We started with a nanobody of 124 residues, its binding loops laid against a strand and a helix of a YlxR domain-containing protein from Bacillota.

The target: MKKRKIPMRKCVGCQEMMPKKSLLRVVITPDDETHIDTTGKKSGRGSYVCYDEECLNKAMKNKGLEKSLKAKINKEMYETIDYSIKRYNLLNKGNNEI

The starting nanobody, numbered sequentially along its chain: QVQLVESGGGSVQAGGSLRLSCAASGSVSSIIFMAWFRQAPGKGREGVAVIGSKTYYADAVKGRFTISQDNAKNTLYLQMNSLKPEDTAMYYCAAVVTIRDRTVRLSPEEYNYWGQGTQVTVSS

Structure prediction before any mutation:
């Protein structure tokens, strides 16, 4: 039995509810700036995608991040998200799909 | 949080080589980009090289310095070849964990975490 609830968020790529800590966060701050926030602590409205290249591809095709944040996400930001996903998976080898 | 510790600095004759290392610890999965900066006496901190989705070098070091990383060991490297007296500086490792669109990657203001530095001295 767990002593505390695990925060869950929806991935805008695959639409599945996932533990918040397993997701990459993109946040829009009160100043209308879009940030990649790998800590989860940046103030603002967040949108989430799995650390999975397929989920990122789905989110890009359906504009899930833009719709959720009501903001434009440029190509360089998407390249940085992709890099972060690849790096995360390399560092956490045990996160293979079941 | 992230801790960064540089090593590999030292004194070398002009034309020589050094390899700097930066060991990252703590929340290392949160790191988006890593970079090397340097600060010569009486000058501001200036960007040397950045590794991330793309690699960037300052013009003064292009072709002589190579940035690399070993993600399995959470270690950033700077291979410095053909060293010149002008390369004499304190060298700092830096990491960013939040990044906005329009970030200037060689700007020190964009980096969240810094090491304490390692001295590189190049004599004539």
């Amino acid at each position: 039995m767990k002593k505390r609830k695990i925060p869950m968020r929806k991935c805008v790529g695959c639409q599945e509810m996932m533990p918040k800590k397993s997701l990459l966060r993109v946040v829009i701050t009160p100043d209308d700036e879009t940030h990649i926030d790998t800590t989860g602590k940046k103030s603002g409205r967040g949108s989430y995608v799995c650390y999975d290249e397929e989920c990122l591809n789905k989110a890009m095709k359906n504009k899930g991040l833009e719709k959720s944040l009501k903001a434009k996400i440029n190509k360089e930001m998407y390249e940085t998200i992709d890099y972060s996903i690849k790096r995360y998976n390399l560092l956490n080898k045990g996160n293979n799909e079941i | 949080q992230v801790q960064l510790v540089e090593s590999g600095g030292g004194s070398v004759q002009a034309g020589g080589s050094l390899r700097l290392s930066c060991a990252a610890s703590g929340s290392v999965s949160s790191i988006i980009f890593m970079a090397w900066f340097r600060q010569a006496p009486g000058k501001g901190r200036e960007g040397v090289a950045v590794i991330g989705s793309k690699t960037y070098y300052a013009d003064a070091v292009k072709g002589r310095f190579t940035i690399s990383q070993d993600n399995a060991k959470n270690t950033l490297y700077l291979q410095m070849n053909s060293l010149k007296p002008e390369d004499t500086a304190m060298y700092y490792c830096a990491a960013v964990v939040t990044i906005r669109d329009r970030t200037v990657r060689l700007s020190p203001e964009e980096y969240n975490y810094w090491g304490q530095g390692t001295q590189v001295t190049v004599s004539s």

The structures and outcomes here were all computed, and none was measured.

The nanobody's CDR3 loop ran alongside the target strand, with Val97, Ile99 and Asp101 pairing backbone to backbone with target Thr38, Ile36 and Thr34. Further on, its Arg105 formed a salt bridge with target Glu76. CDR1 reached from the end of that strand to the helix, contacting target Ile36, Thr38, Thr80, Tyr83, Arg87, Tyr88 and Asn92. The nanobody's Ser53, in CDR2, and Gln69, in the framework, also met target Tyr83. A script then made substitutions in the nanobody, always building on the running best and comparing against it.

The first design combined I31Y and D101G. Ile31, in CDR1, had hydrogen-bonded through its backbone to target Arg87, while Asp101 paired with target Thr34. This design underperformed in silico and was set aside. Gly101 kept the pairing, but Tyr31 lay against Arg87 without the hydrogen bond. That loss may have mattered, although glycine's flexibility could also have contributed.

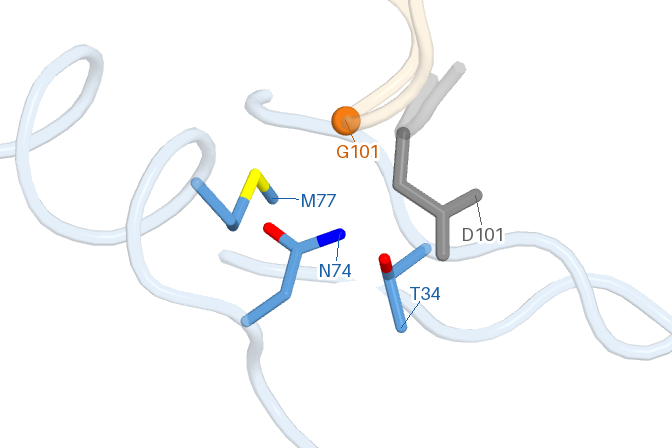
D101G near target Thr34, Asn74 and Met77, with the old side chain gray, the new one orange and the target's residues blue. Throughout, dashed lines are the polar contacts of just the one model drawn; the description keeps to bonds found in a majority of the models.

Next came F33M with T98Y. Phe33, in CDR1, had rested on Thr80 and Tyr83 of the target helix, and Thr98, in CDR3, on target Asp37. The pair was predicted to be harmful. Tyr98 touched target Asp37 and Lys42, and the nanobody's Asp101 picked up target Met77, but Met33 found no stable partner. Either a mobile methionine or a bulky tyrosine could have been the poorer fit.

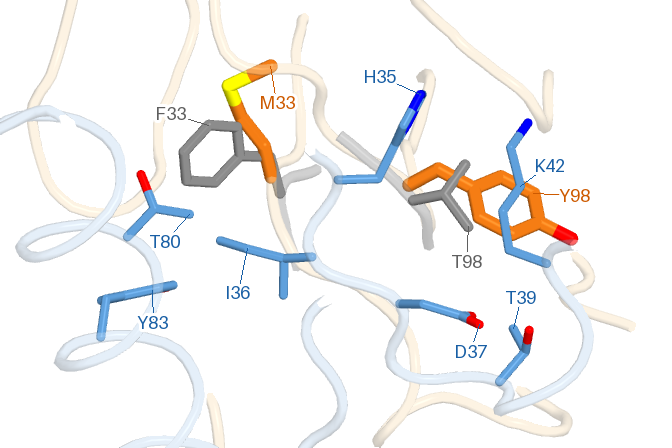
T98Y and F33M, with target residues including Asp37, Lys42, Thr80 and Tyr83.

D101N removed the charge from the residue whose backbone paired with target Thr34. Predicted affinity was essentially unchanged, so the starting design remained the running best. Asn101 preserved the pairing, hydrogen-bonded to target Asn74 and touched Met77. Those additions brought no evident benefit, suggesting that the backbone did the useful work here.

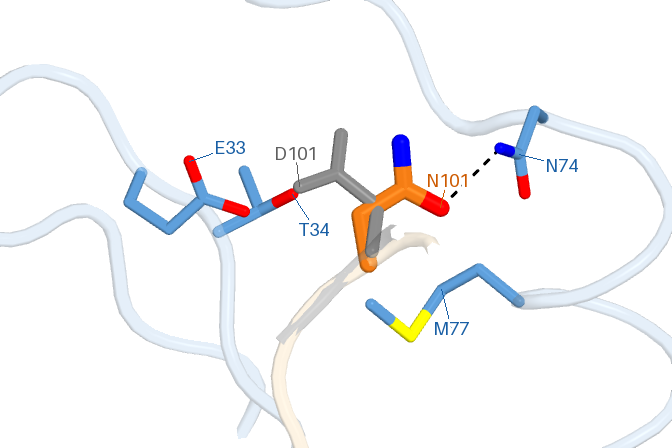
D101N beside target Glu33, Thr34, Asn74 and Met77.

I32M put a longer, unbranched side chain in CDR1, where Ile32 had nestled against target Ile36 and Thr38. It was expected to reduce affinity sharply. The complex could no longer be modelled with confidence, leaving no new contacts to read. Methionine is hydrophobic too, so the site probably needed isoleucine's compact, branched shape.

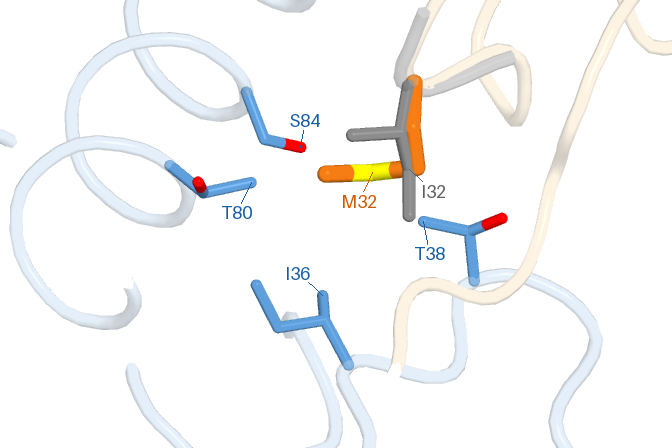
I32M among target Ile36, Thr38, Thr80 and Ser84.

I32G removed that same side chain from its seat on target Ile36 and Thr38. This design underperformed badly in silico, again with no dependable binding arrangement. Glycine would leave a gap and loosen the loop. Taken with methionine, it pointed to a closely fitted hydrophobic anchor.

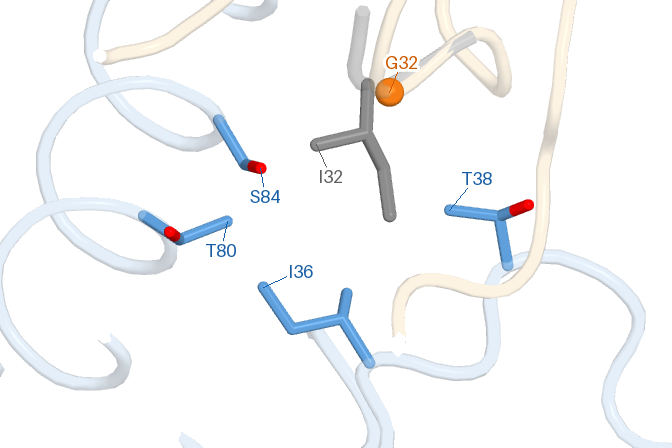
I32G with target Ile36, Thr38, Thr80 and Ser84.

The following design carried I31E and R100T. Ile31 had supplied a backbone hydrogen bond to target Arg87, and Arg100, in CDR3, had leaned on target His35. Together they were predicted to be very harmful, and the nanobody's placement became uncertain. Replacing a hydrophobic residue with a charged one might have unsettled CDR1, but the two effects could not be separated.

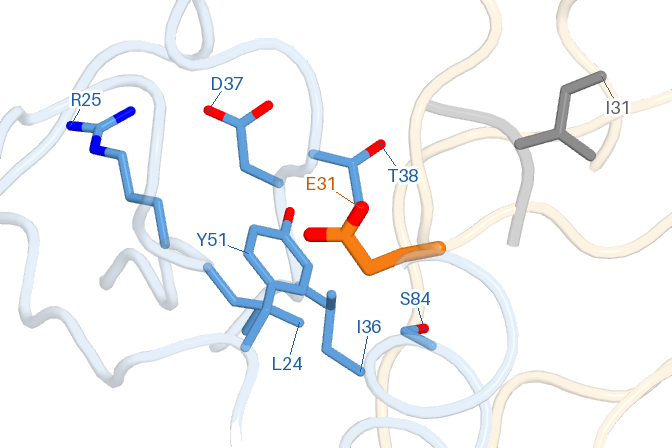
I31E laid onto the earlier design's pose, with target residues including Ile36, Asp37, Thr38 and Ser84.

S30Q and I31D changed neighbors in CDR1, whose backbones had hydrogen-bonded to target Thr38 and Arg87, respectively. A large drop in affinity was expected, and no reliable complex emerged. An acid near an arginine can look attractive on paper, yet both designs with an acid at position 31 fared poorly. Each carried another substitution, so the acid remained only a suspect.

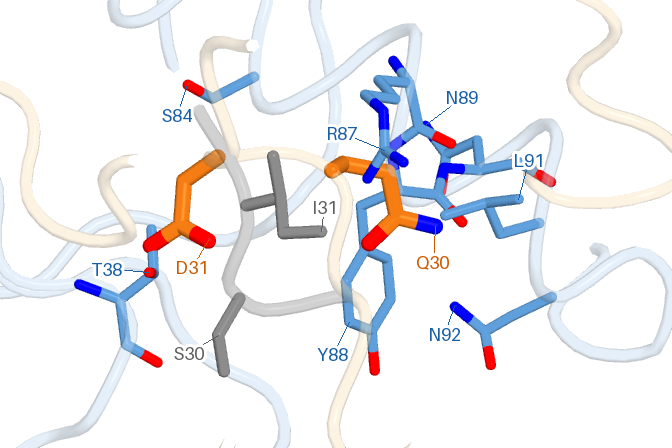
S30Q and I31D laid onto the earlier design's pose, near target Thr38, Arg87, Tyr88 and Asn92.

I99L moved the branch point of a CDR3 side chain. Ile99 had met target Ile36 through both backbone pairing and side-chain packing. The substitution was predicted to be harmless, though it did not displace the running best. Leu99 held the pairing and shifted its packing to target Thr80, perhaps trading one modest contact for another.

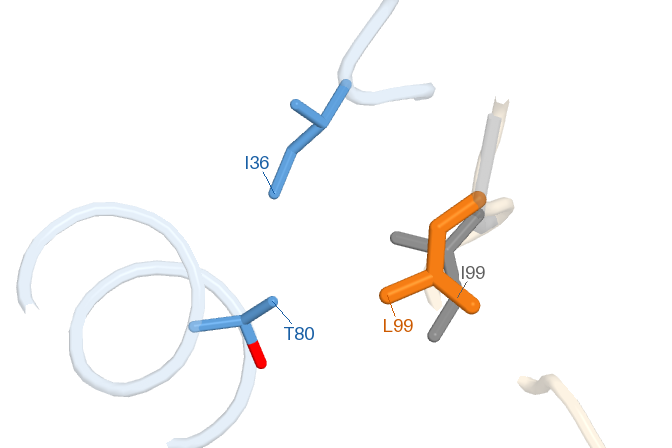
I99L with target Ile36 and Thr80.

I99T tried a smaller, more polar residue against the same target Ile36. In silico, it performed about as well as the running best. Thr99 retained both the backbone pairing and the packing. Like isoleucine, threonine branches close to the backbone and suits a strand, but leucine's similar result suggested that this position was simply tolerant.

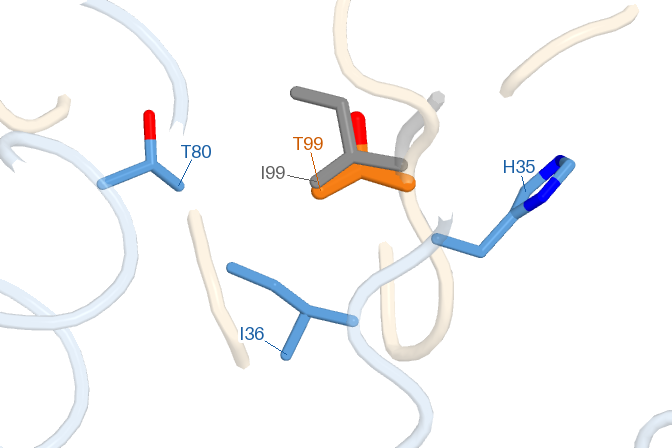
I99T beside target His35, Ile36 and Thr80.

In CDR2, G52D added an acidic side chain where Gly52 had only grazed target Tyr83. The predicted effect was severely harmful, and the model gave no trustworthy placement. There may have been too little room for a side chain, especially a charged one, or the loop may have needed glycine's backbone freedom.

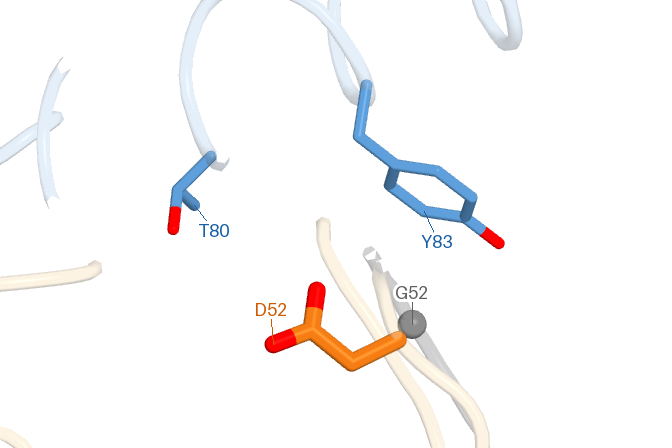
G52D laid onto the earlier design's pose, near target Thr80 and Tyr83.

F33I replaced the aromatic ring that had covered target Thr80 and Tyr83. No real change in affinity was expected. Ile33 made no lasting contact with the target, so the ring's packing appeared dispensable. That also meant that losing this packing could not readily explain the earlier result for F33M with T98Y.

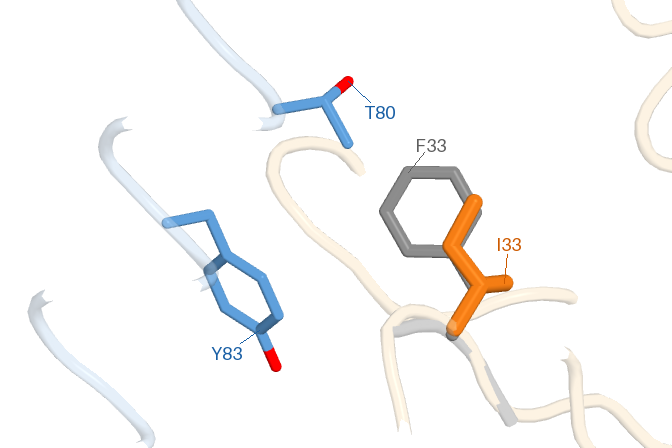
F33I facing target Thr80 and Tyr83.

F33T and I99V shrank two side chains, one that had touched target Thr80 and Tyr83 and one that had touched target Ile36. This combination was predicted to be harmless, without improving on the running best. Thr33 had no persistent target contact, and Val99 kept only its backbone pairing with Ile36. Apparently the interface could spare some bulk at both positions.

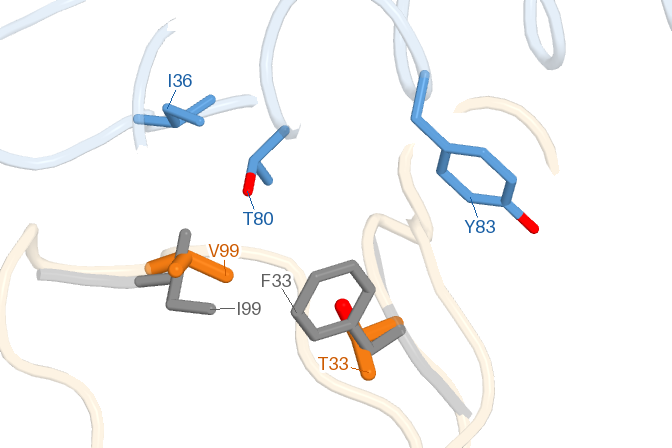
I99V and F33T with target Ile36, Thr80 and Tyr83.

Another design joined I31M to G52A. Ile31 had made its backbone bond to target Arg87, and Gly52 had just brushed target Tyr83. The pair was expected to reduce affinity. Met31 rested on Arg87 but lost the bond, as tyrosine had, and Ala52 still scarcely reached Tyr83. The nanobody's Asp101 gained a backbone hydrogen bond to target Asn74. Either the lost bond or crowding at position 52 could have outweighed that gain.

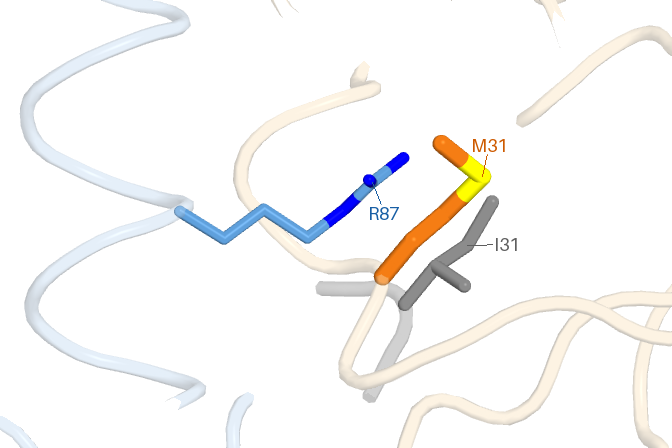
I31M next to target Arg87.

D101A trimmed the aspartate paired with target Thr34 down to a methyl side chain. This design matched the running best in silico and was not carried forward. Ala101 maintained the backbone pairing. As with asparagine, the acid seemed unnecessary, which fitted a position that served mainly to extend the strand.

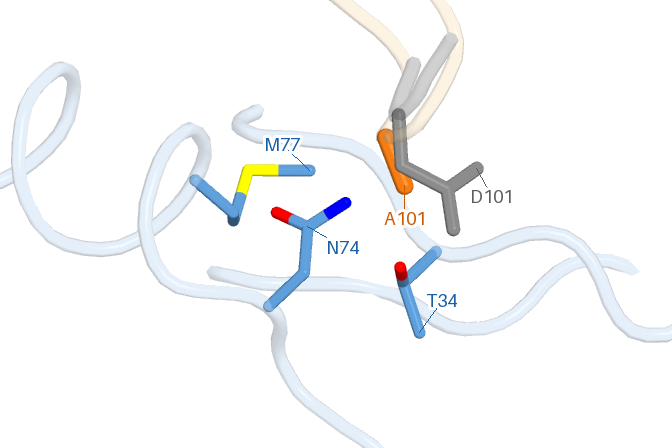
D101A near target Thr34, Asn74 and Met77.

V28M lengthened a CDR1 residue whose backbone hydrogen-bonded to target Arg87. It was predicted to be neutral, and the starting design stayed in place. Met28 made the same bond, while the nanobody's Asp101 came to touch target Met77. The longer side chain added no packing of its own, probably explaining the lack of effect.

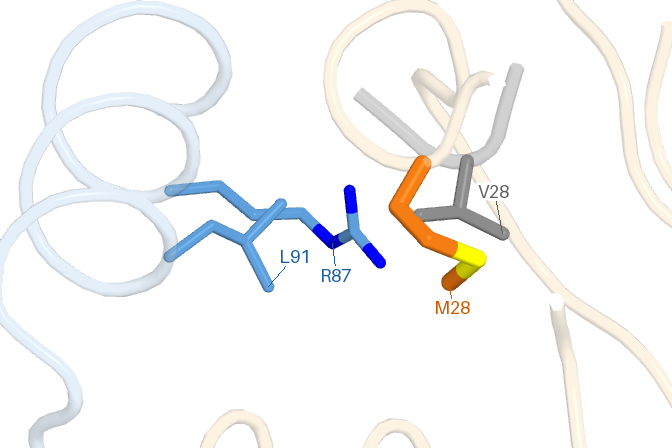
V28M alongside target Arg87 and Leu91.

S30L exchanged a small polar CDR1 residue for a larger hydrophobic one, where Ser30 had hydrogen-bonded through its backbone to target Thr38. It was expected to enhance affinity and became the running best. Leu30 kept the bond and also packed against Thr38. Threonine offers a methyl group as well as a hydroxyl, so leucine probably covered nonpolar surface that serine had left unused.

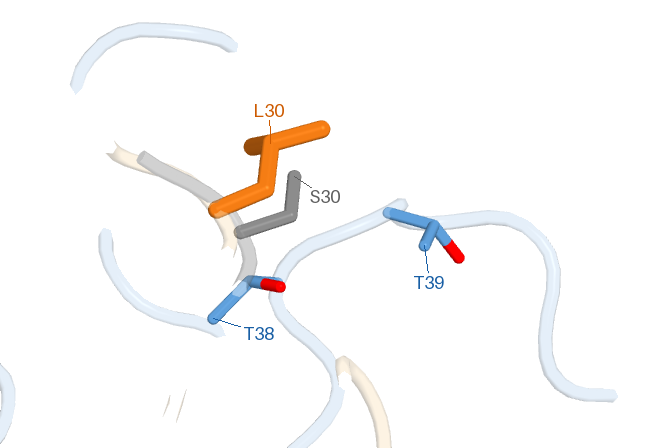
S30L with target Thr38 and Thr39.

On that background came R100S. In the running best, Arg100 lay against target His35 and formed a salt bridge with target Glu33. The substitution was predicted to be helpful and was carried forward along with Leu30. Ser100 still touched His35, and although the salt bridge disappeared, the nanobody's Arg102 now packed on Glu33. The contacts did not fully explain the gain. Perhaps holding a long, flexible arginine in place had cost more than its salt bridge returned.

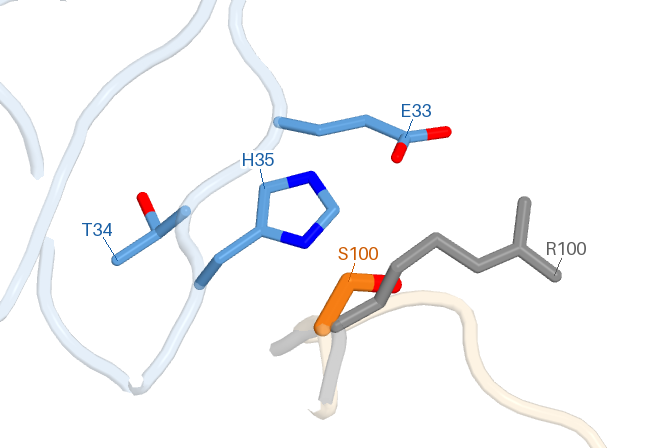
R100S beside target Glu33, Thr34 and His35.

T98I and I99V were then added together in CDR3. Thr98 at this stage only skimmed target His35, Ile36, Asp37 and Lys42, while Ile99 paired with and packed on Ile36. This design outperformed the running best in silico and replaced it. Ile98 packed against target His35, Asp37, Thr39 and Lys42, and Val99 kept the backbone pairing alone. Elsewhere in the nanobody, Asp101 gained a hydrogen bond to target Thr34, though it neared the like-charged Glu33, and Arg105 gained one to target Thr80. Phe33 lost its packing on target Tyr83, and Tyr56 its hydrogen bond to target Glu76. The broader packing at position 98 was a plausible cause of the improvement, but neither substitution was tested alone.

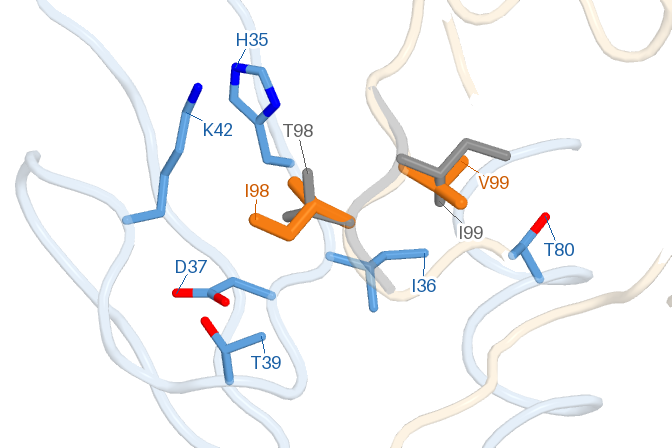
T98I and I99V with target His35, Ile36, Asp37, Thr39, Lys42 and Thr80.

That design was the best overall, carrying S30L, T98I, I99V and R100S. It far outperformed the starting nanobody in silico, and its interface was confidently predicted. The model also showed a salt bridge from the nanobody's Lys54 to target Glu79.

The final sequence: QVQLVESGGGSVQAGGSLRLSCAASGSVSLIIFMAWFRQAPGKGREGVAVIGSKTYYADAVKGRFTISQDNAKNTLYLQMNSLKPEDTAMYYCAAVVIVSDRTVRLSPEEYNYWGQGTQVTVSS

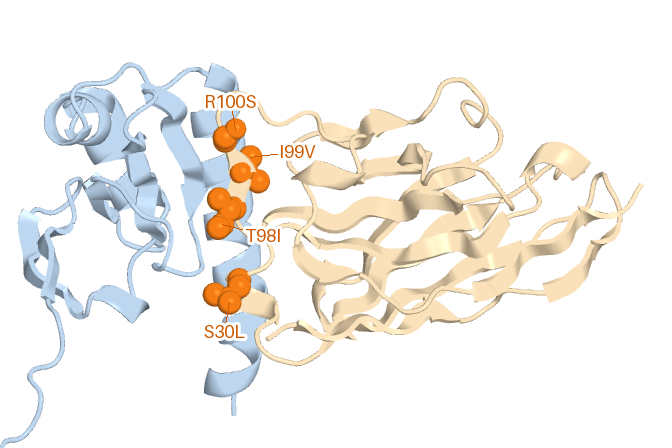
The whole final complex, with the target pale blue, the nanobody pale orange and the side chains that differ from the start as orange spheres.

So what did this target want? The predictions favored a CDR3 that paired its backbone with target Thr34, Ile36 and Thr38, through nanobody positions 101, 99 and 97. Positions 99 and 101 accepted several side chains. Position 100 did better with a small serine than with arginine, and branched, hydrophobic isoleucine at 98 belonged to the best combination.

In CDR1, the predictions favored Ile32 fitted against target Ile36 and Thr38, hydrophobic Leu30 over Thr38, and Ile31 with its backbone bonded to target Arg87. The aromatic ring at position 33 was optional. Salt bridges to target Glu76 and Glu79 accompanied the best design, though their value was never tested.

The clearest things to avoid were lengthening or removing the Ile32 side chain and putting an acid in place of Gly52. Every design that replaced Ile31 also underperformed in silico, particularly with an acid there, though always alongside another substitution. Overall, the predictions favored preserving the backbone hydrogen bonds and adding close-fitting hydrophobic side chains around the end of the target's strand.